# Side-chain swaps in a minibinder against a GCN5 family acetyltransferase

Target, a GCN5 family acetyltransferase from Bacillaceae: MFNIRNLNRNDITSTMLDNFNRKQETHRVLVQCDGMLRERDDDFEDEWTLDQKRSIVDHFVRTINYSGSVIVAFDYNRVVGFAVLEPYIFGATSRYCELSYLHVTREARGHGIGEALFHEVREVAKRKGAQKLYIGAHPSIETQSFYHRMNCILTKEVYLPIYEREKRDIQLECPIGDESKFK

Starting binder: MDEEFIEDMVDVALEQLQNVLGDPEVAQAILEAMEKEGLSRAEQTAVMQAILHDFFNPDGQEKN

Backbone model:
Amino acid sequence: MFNIRNLNRNDITSTMLDNFNRKQETHRVLVQCDGMLRERDDDFEDEWTLDQKRSIVDHFVRTINYSGSVIVAFDYNRVVGFAVLEPYIFGATSRYCELSYLHVTREARGHGIGEALFHEVREVAKRKGAQKLYIGAHPSIETQSFYHRMNCILTKEVYLPIYEREKRDIQLECPIGDESKFK
Amino acid sequence: MDEEFIEDMVDVALEQLQNVLGDPEVAQAILEAMEKEGLSRAEQTAVMQAILHDFFNPDGQEKN
């Protein structure tokens, strides 16, 4: 059982992610070649050190202080998932807002937590006046399949600062609610 | 490019920059400097958005 909360500054503690398990084994990825997505073998792991987890919590504080959102799934007092919606709106052709983190602790994956977090992020972004979410998304087939189920597509407007952060990420966008209204 | 959208984004970017900098006069001076340099409204927006990005990502933080 989990519940989703949009956190206030007072909900943030420096150690809240200390037991969060980022570990993700990847065996196949999507690669963008000539405007096309192609699947290939690529074996690697992602993990976070304690220092990296603490740095993410520092980022939570900055995000909340500037009217961004940190949305967390709790199982009792344990953080089992989180998402971060960055505070600033950007774009040249649409009003984008970045979903910069969406993670479920390894032990809790496959139980609908990621989908619940994503849906709450969309609702928050809609209230902020964004037309689209922007996601620099992990290239693994599993992650890309998740975003495809969430109705994300390749972005029509690559935002270079986000792309340059990790070029292997697939740059995705997702319309928010009444997309037809903002064609 | 829709001129109304461009002007809306200039306004949004300026408001966000003012919030981050904590001083509307500094944010306005940045805008005025870009106008003096002849940057288009779209270019002014892009510069302000880059400043905002750098503020929220000071060390190229890994996020995935």
């Amino acid at each position: 059982m989990f519940n989703i909360r949009n956190l206030n500054r007072n909900d943030i503690t420096s150690t809240m992610l200390d037991n969060f398990n980022r570990k993700q084994e990847t065996h196949r990825v999507l690669v963008q070649c000539d405007g096309m997505l192609r699947e290939r073998d690529d074996d690697f792991e992602d993990e976070w050190t304690l220092d990296q987890k603490r740095s993410i919590v520092d980022h939570f504080v900055r995000t909340i202080n500037y009217s961004g959102s940190v949305i967390v799934a709790f199982d009792y007092n344990r953080v089992v998932g989180f998402a971060v919606l960055e505070p600033y709106i950007f774009g040249a052709t649409s009003r984008y807002c970045e979903l910069s983190y969406l993670h479920v602790t390894r032990e809790a994956r496959g139980h609908g937590i990621g989908e619940a977090l994503f849906h709450e992020v969309r609702e928050v972004a809609k209230r902020k006046g964004a037309q689209k979410l922007y996601i620099g998304a992990h290239p693994s087939i599993e992650t890309q399949s998740f975003y495809h189920r969430m109705n994300c597509i390749l972005t029509k407007e690559v935002y270079l600062p986000i792309y340059e952060r990790e070029k292997r990420d697939i740059q995705l966008e997702c319309p928010i609610g009444d997309e037809s209204k903002f064609k | 490019m829709d001129e109304e959208f461009i002007e809306d984004m200039v306004d949004v970017a300026l408001e966000q920059l003012q919030n981050v900098l904590g001083d509307p006069e500094v944010a306005q001076a940045i805008l005025e400097a870009m106008e003096k340099e002849g940057l288009s409204r779209a270019e002014q927006t892009a510069v302000m958005q880059a400043i905002l990005h750098d503020f929220f990502n000071p060390d190229g933080q890994e996020k995935n």

All structures and outcomes here come from computational predictions of the binding interface, not from measurements.

## Trial 1: K36->E + F56->H

Binder K36, in helix 2, makes no lasting target contact, while F56, in helix 3, rests against target Y66, P87 and Y88. Incorporating both swaps is predicted to reduce affinity, so they are dropped. E36 also stays clear of the target. H56 leaves Y66 and hydrogen-bonds to target T63 and E86, while binder H53 loses its bond to target Y88. The lost contacts may outweigh the new ones, but neither swap is tested alone.

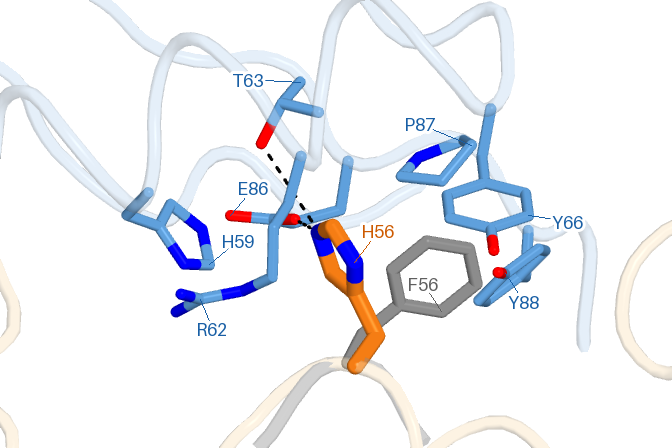
F56->H beside target H59, T63, Y66, E86 and Y88, with the old side chain gray, the new one orange and target residues blue. In every panel, a dashed line is a polar contact in that particular model; the description keeps to bonds found in a majority of the models.

## Trial 2: Q16->I

Binder Q16, in helix 1, lies against target Y88 and I89 and hydrogen-bonds to the I89 backbone. In the model, the variant falls far short of the parent sequence and is discarded. No reliable bound structure emerges. Isoleucine's side chain cannot hydrogen-bond, which may remove an anchor for the helix.

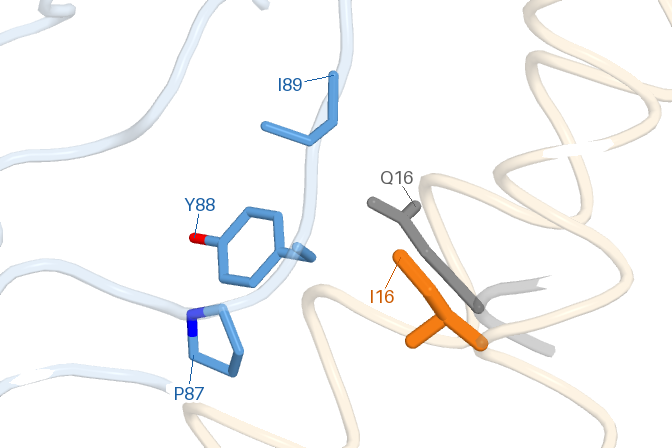
Q16->I with target P87, Y88 and I89.

## Trial 3: L52->I

Binder L52, in helix 3, touches target Y88. The swap makes no real difference to predicted binding, and leucine stays. I52 meets the same ring, suggesting that either aliphatic shape can cover it.

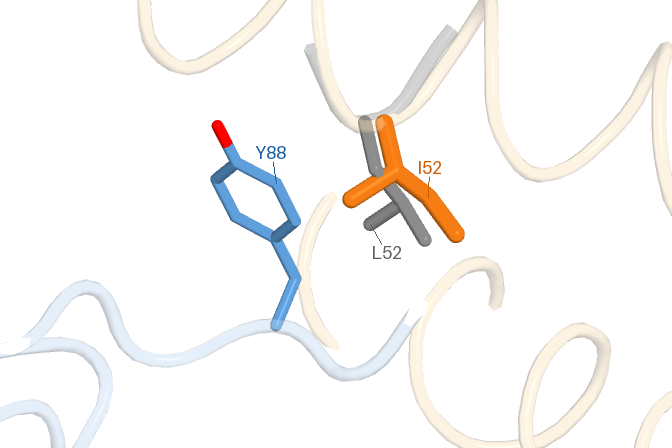
L52->I next to target Y88.

## Trial 4: D8->W

Binder D8, in helix 1, forms a salt bridge with target R95. The variant's modelled grip is far looser than before, and the swap is rejected. The complex cannot be placed with confidence. Losing the negative charge, adding a bulky indole, or both could be responsible.

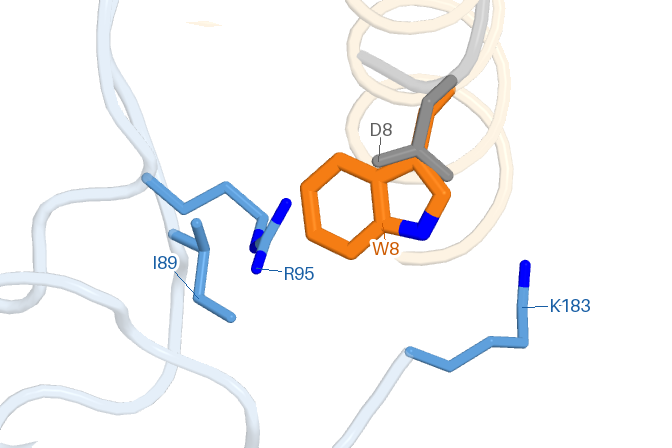
D8->W with target I89, R95 and K183.

## Trial 5: K63->M

Binder K63, in the C-terminal loop, pairs with target E86 and touches Y101 and the like-charged R165. Incorporating methionine is expected to leave affinity about the same, so lysine remains. M63 keeps only the R165 contact. Relief from charge repulsion may offset the lost salt bridge.

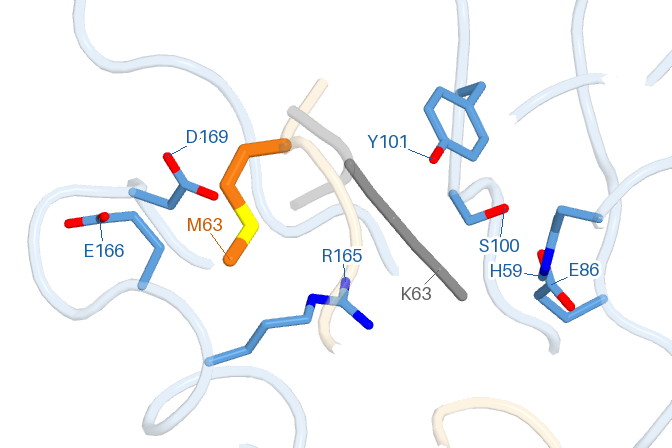
K63->M among target E86, Y101 and R165.

## Trial 6: P58->R

Binder P58, in the same loop, sits against target R62. The variant is computed to perform like the parent sequence and is not adopted. R58 finds no stable partner, but binder D59 gains a salt bridge to target R62, and binder N64 a backbone hydrogen bond to target S100. The loop seems able to trade one set of contacts for another.

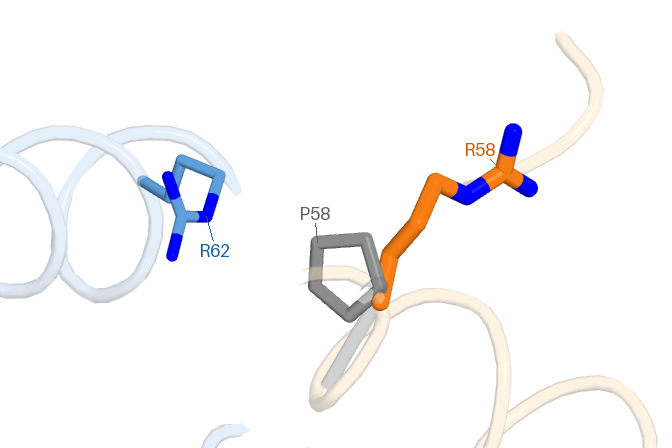
P58->R near target R62.

## Trial 7: F5->N

Binder F5, in helix 1, covers the target loop from A92 through R95. The swap worsens predicted binding, and phenylalanine is retained. N5 only grazes target T93, and binder M1 leaves target A92. A small polar group probably cannot replace the ring's broad packing surface.

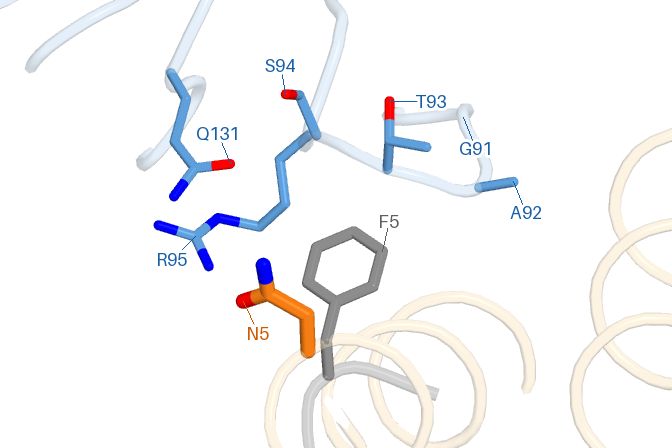
F5->N against target A92, T93, S94 and R95.

## Trial 8: A50->D

Binder A50, in helix 3, makes marginal contact with target Y159. The variant's predicted grip is about as tight as before, so alanine stays. D50 hydrogen-bonds to Y159, and binder H53 now touches that ring too. The new bond may only repay the cost of taking water away from a carboxylate.

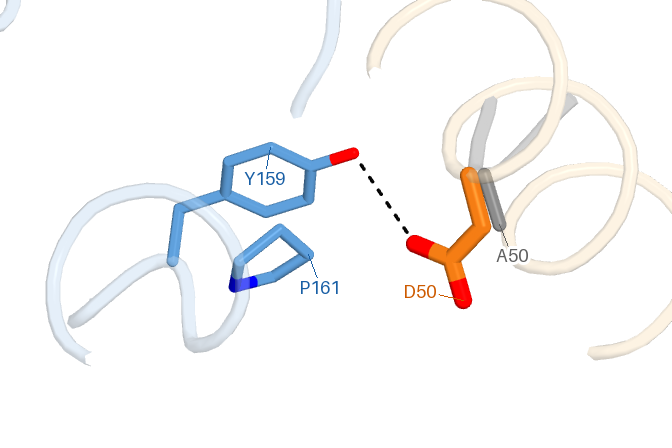
A50->D with target Y159 and P161.

## Trial 9: F56->W

Binder F56 contacts target Y66, P87 and Y88. Incorporating tryptophan is predicted to leave affinity essentially unaltered, and the parent sequence stands. W56 keeps those partners, reaches target H59, R62 and T63, and hydrogen-bonds to E86 and, through its backbone, R62. The site evidently has room for a larger ring, but the contacts do not explain the lack of gain.

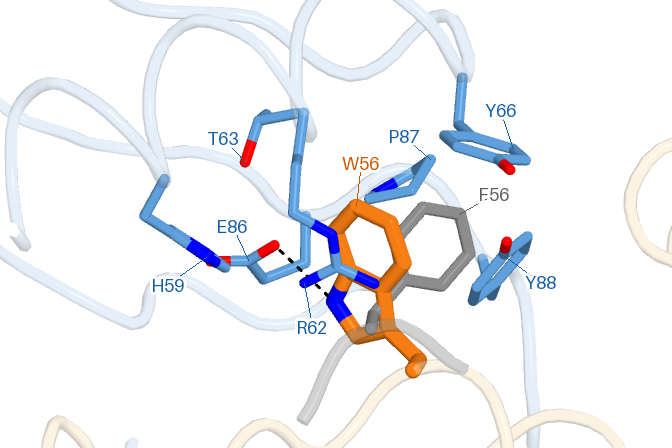
F56->W among target H59, R62, T63, Y66, E86, P87 and Y88.

## Trial 10: F56->Q

Binder F56, lying on target Y66, P87 and Y88, now gives way to an amide. The variant outperforms the parent sequence in the model and replaces it. Q56 gives up Y66, stays on P87 and Y88, and hydrogen-bonds to target H59, T63 and E86. Binder V20 gains target Y88, and binder N64 bonds to target H138 and Y147. A flexible side chain that both donates and accepts hydrogen bonds seems to suit this polar pocket. Histidine and tryptophan also bond to E86, but neither bonds to H59.

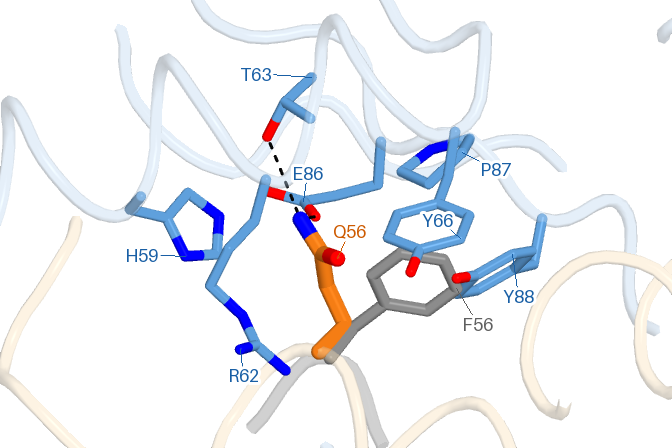
F56->Q with target H59, T63, Y66, E86, P87 and Y88.

## Trial 11: G60->W

Binder G60, in the C-terminal loop, just brushes target R165. The swap makes predicted binding far worse, so glycine is kept. W60 lies against R165, but binder F55 loses target Y66, and binder Q56 loses its side-chain contacts with target H59. Added bulk or reduced backbone freedom probably disturbs the end of helix 3.

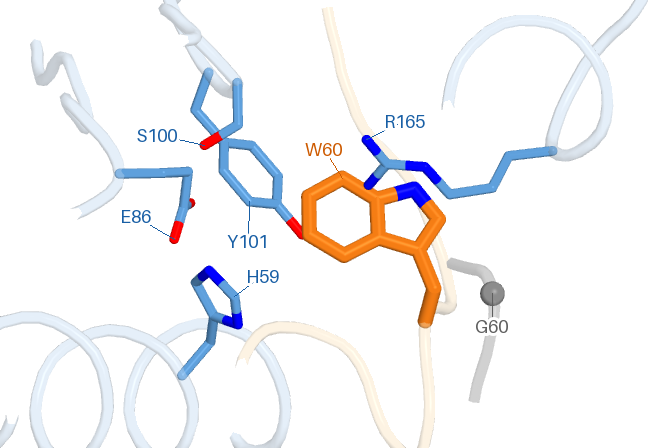
G60->W near target H59, E86, Y101 and R165.

## Trial 12: E62->L + K63->Y

In the parent sequence, binder E62 forms a salt bridge with target R22 and a hydrogen bond with W48, close to the like-charged D46. Binder K63 touches target R165 and bonds through its backbone to H103. The double variant's computed grip is looser, and neither swap is kept. L62 moves onto target H59, Y101 and R165, and Y63 onto Q52, S55 and I56. The binder's F55 and Q56 suffer the same losses as in trial 11. The rearranged tail may be to blame, though the two swaps cannot be separated.

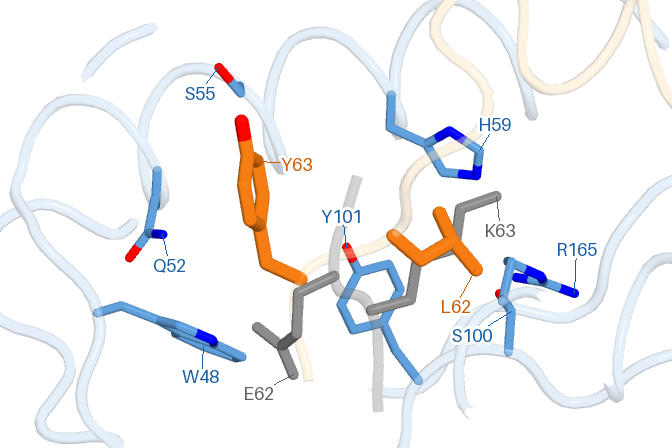
E62->L + K63->Y near target W48, Q52, S55, H59, Y101 and R165, with the old binder laid onto the new pose.

## Trial 13: H53->Y

Binder H53, in helix 3, rests on target P161 and hydrogen-bonds to R165. Incorporating tyrosine is predicted to boost affinity, and the swap joins the parent sequence. Y53 keeps both interactions and adds target I162, while binder N64 switches from target H138 and Y147 to D169. The longer aromatic side chain likely covers more nonpolar surface while still offering a polar tip.

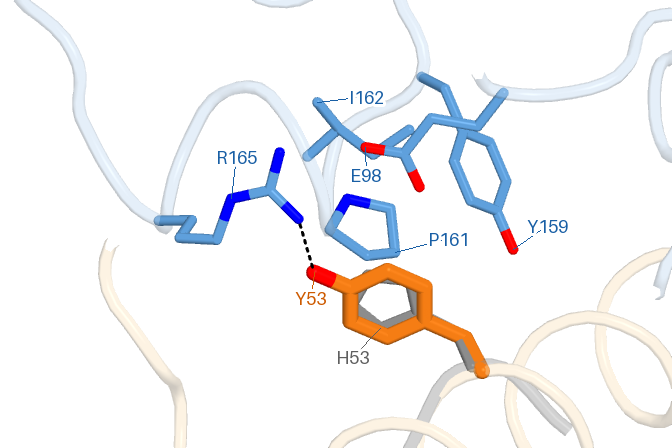
H53->Y beside target P161, I162 and R165.

## Trial 14: E62->P

Binder E62, in the tail, still pairs with target R22 near the acidic D46. The variant is modelled to outperform the parent sequence and is carried forward. P62 gives up the salt bridge and sits against target E166. Proline may help by restricting the loop's shape. Escape from D46 could also contribute, although removing the charge was not enough in trial 12.

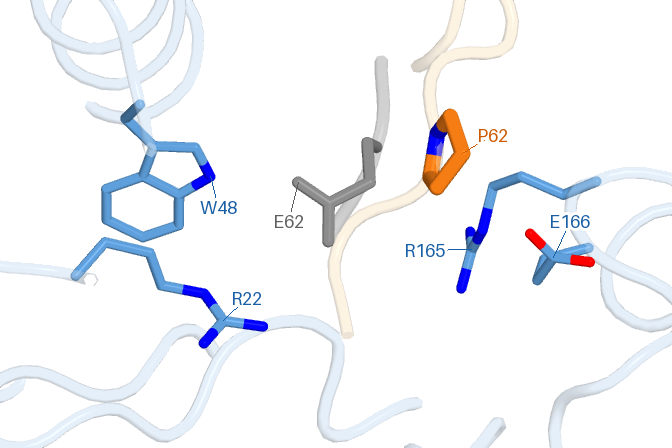
E62->P with target R22, W48, R165 and E166.

## Trial 15: Q16->R

Binder Q16 touches target Y88 and hydrogen-bonds to the I89 backbone. The swap makes the expected binding far worse and is abandoned. As with isoleucine, no trustworthy complex is obtained. Arginine can donate hydrogen bonds, so the position appears to need more than polarity, probably glutamine's particular length and neutral amide.

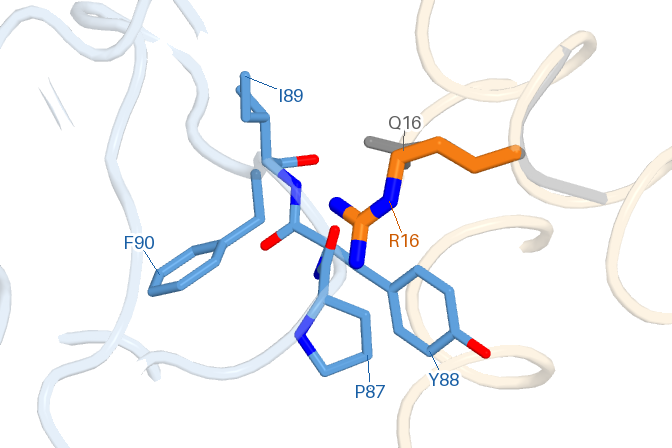
Q16->R with target P87, Y88, I89 and F90, the variant laid onto the earlier design's pose.

## Trial 16: D8->E + V12->I

In helix 1 of the parent sequence, D8 now only skims target R95, and V12 lies on target I89. The double variant's predicted grip is tighter, and both swaps are carried forward. E8 forms a salt bridge with R95, and I12 remains on I89. Binder F5 and M9 gain contact with R95, M9 leaves I89, and binder Q49 bonds to the target G91 backbone. Longer acidic reach and fuller nonpolar packing are both plausible causes, but neither is isolated.

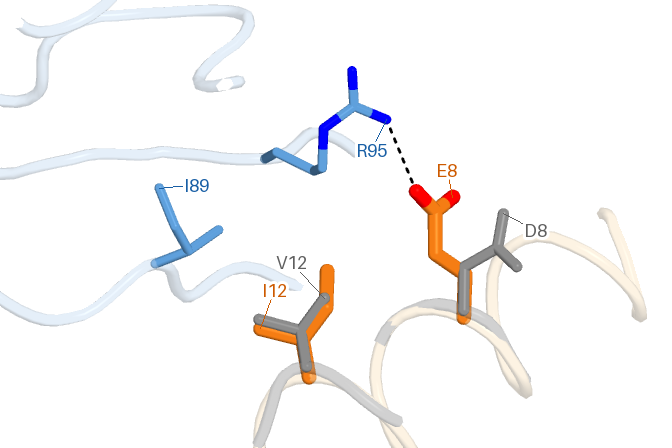
D8->E + V12->I facing target I89 and R95.

## Trial 17: Q56->N

Binder Q56 hydrogen-bonds to target H59, T63 and E86 and also touches R62, P87 and Y88. Incorporating asparagine is predicted to reduce affinity, so glutamine stays. N56 keeps E86, P87 and Y88 but loses H59, R62 and T63. One methylene shorter, it apparently cannot span the pocket.

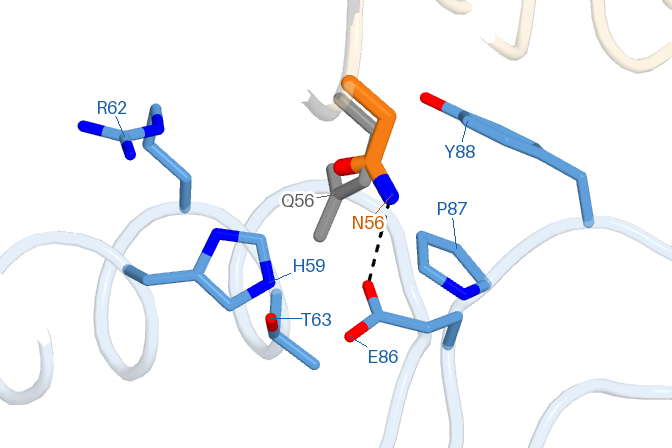
Q56->N among target H59, R62, T63, E86, P87 and Y88.

## Trial 18: Y53->H

Binder Y53 covers target P161 and I162 and hydrogen-bonds to R165. The reversion is computed to underperform the parent sequence, and tyrosine is retained. H53 touches only P161. This agrees with trial 13 and suggests that tyrosine's extra reach matters.

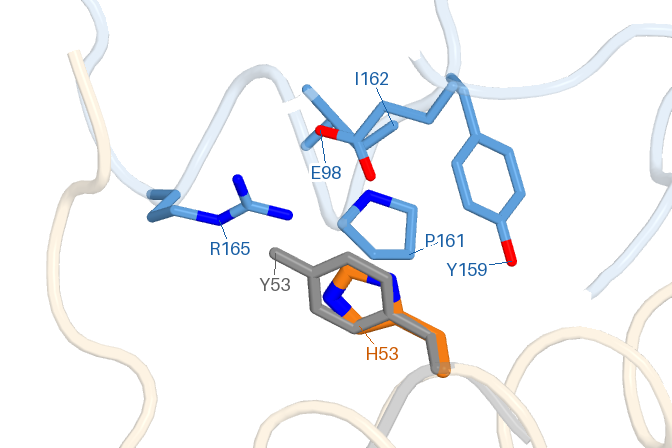
Y53->H beside target P161, I162 and R165.

## Final design

The best design carries D8->E + V12->I + H53->Y + F56->Q + E62->P. Its interface is modelled with confidence, and it is predicted to bind far better than the starting binder.

Final binder: MDEEFIEEMVDIALEQLQNVLGDPEVAQAILEAMEKEGLSRAEQTAVMQAILYDFQNPDGQPKN

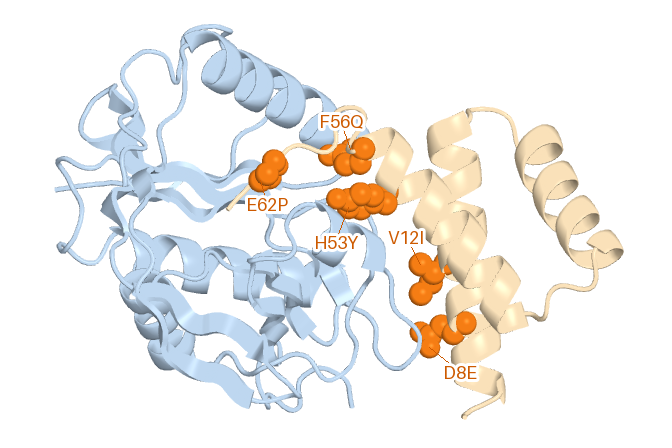
The final complex, with the target pale blue, the binder pale orange and the side chains that differ from the start as orange spheres.

## What the predictions favor against this target

Along the target loop from Y88 to R95, the predictions favor a helix with a broad nonpolar group at binder position 5, an acid at 8 and a branched aliphatic at 12, with E8 and I12 supported only as a pair. Q16, bonded to the target I89 backbone, appears to be a key anchor. Binder M9, V20, Q49 and F55 also line the interface but were never varied.

On helix 3, the preference is for tyrosine at 53, reaching target P161, I162 and R165, and glutamine at 56, bridging target H59, T63 and E86. Position 52 accepts leucine or isoleucine against target Y88. In the tail, glycine at 60 and proline at 62 are favored, while the single swaps at 50, 58 and 63 make little predicted difference.

The predictions argue against isoleucine or arginine at 16, tryptophan at 8 or 60, the shorter side chains tried at 5, 53 and 56, and leucine with tyrosine at 62 and 63. Added bulk or an extra hydrogen bond does not guarantee a gain. The models favor side chains that reach their partners without displacing neighboring contacts.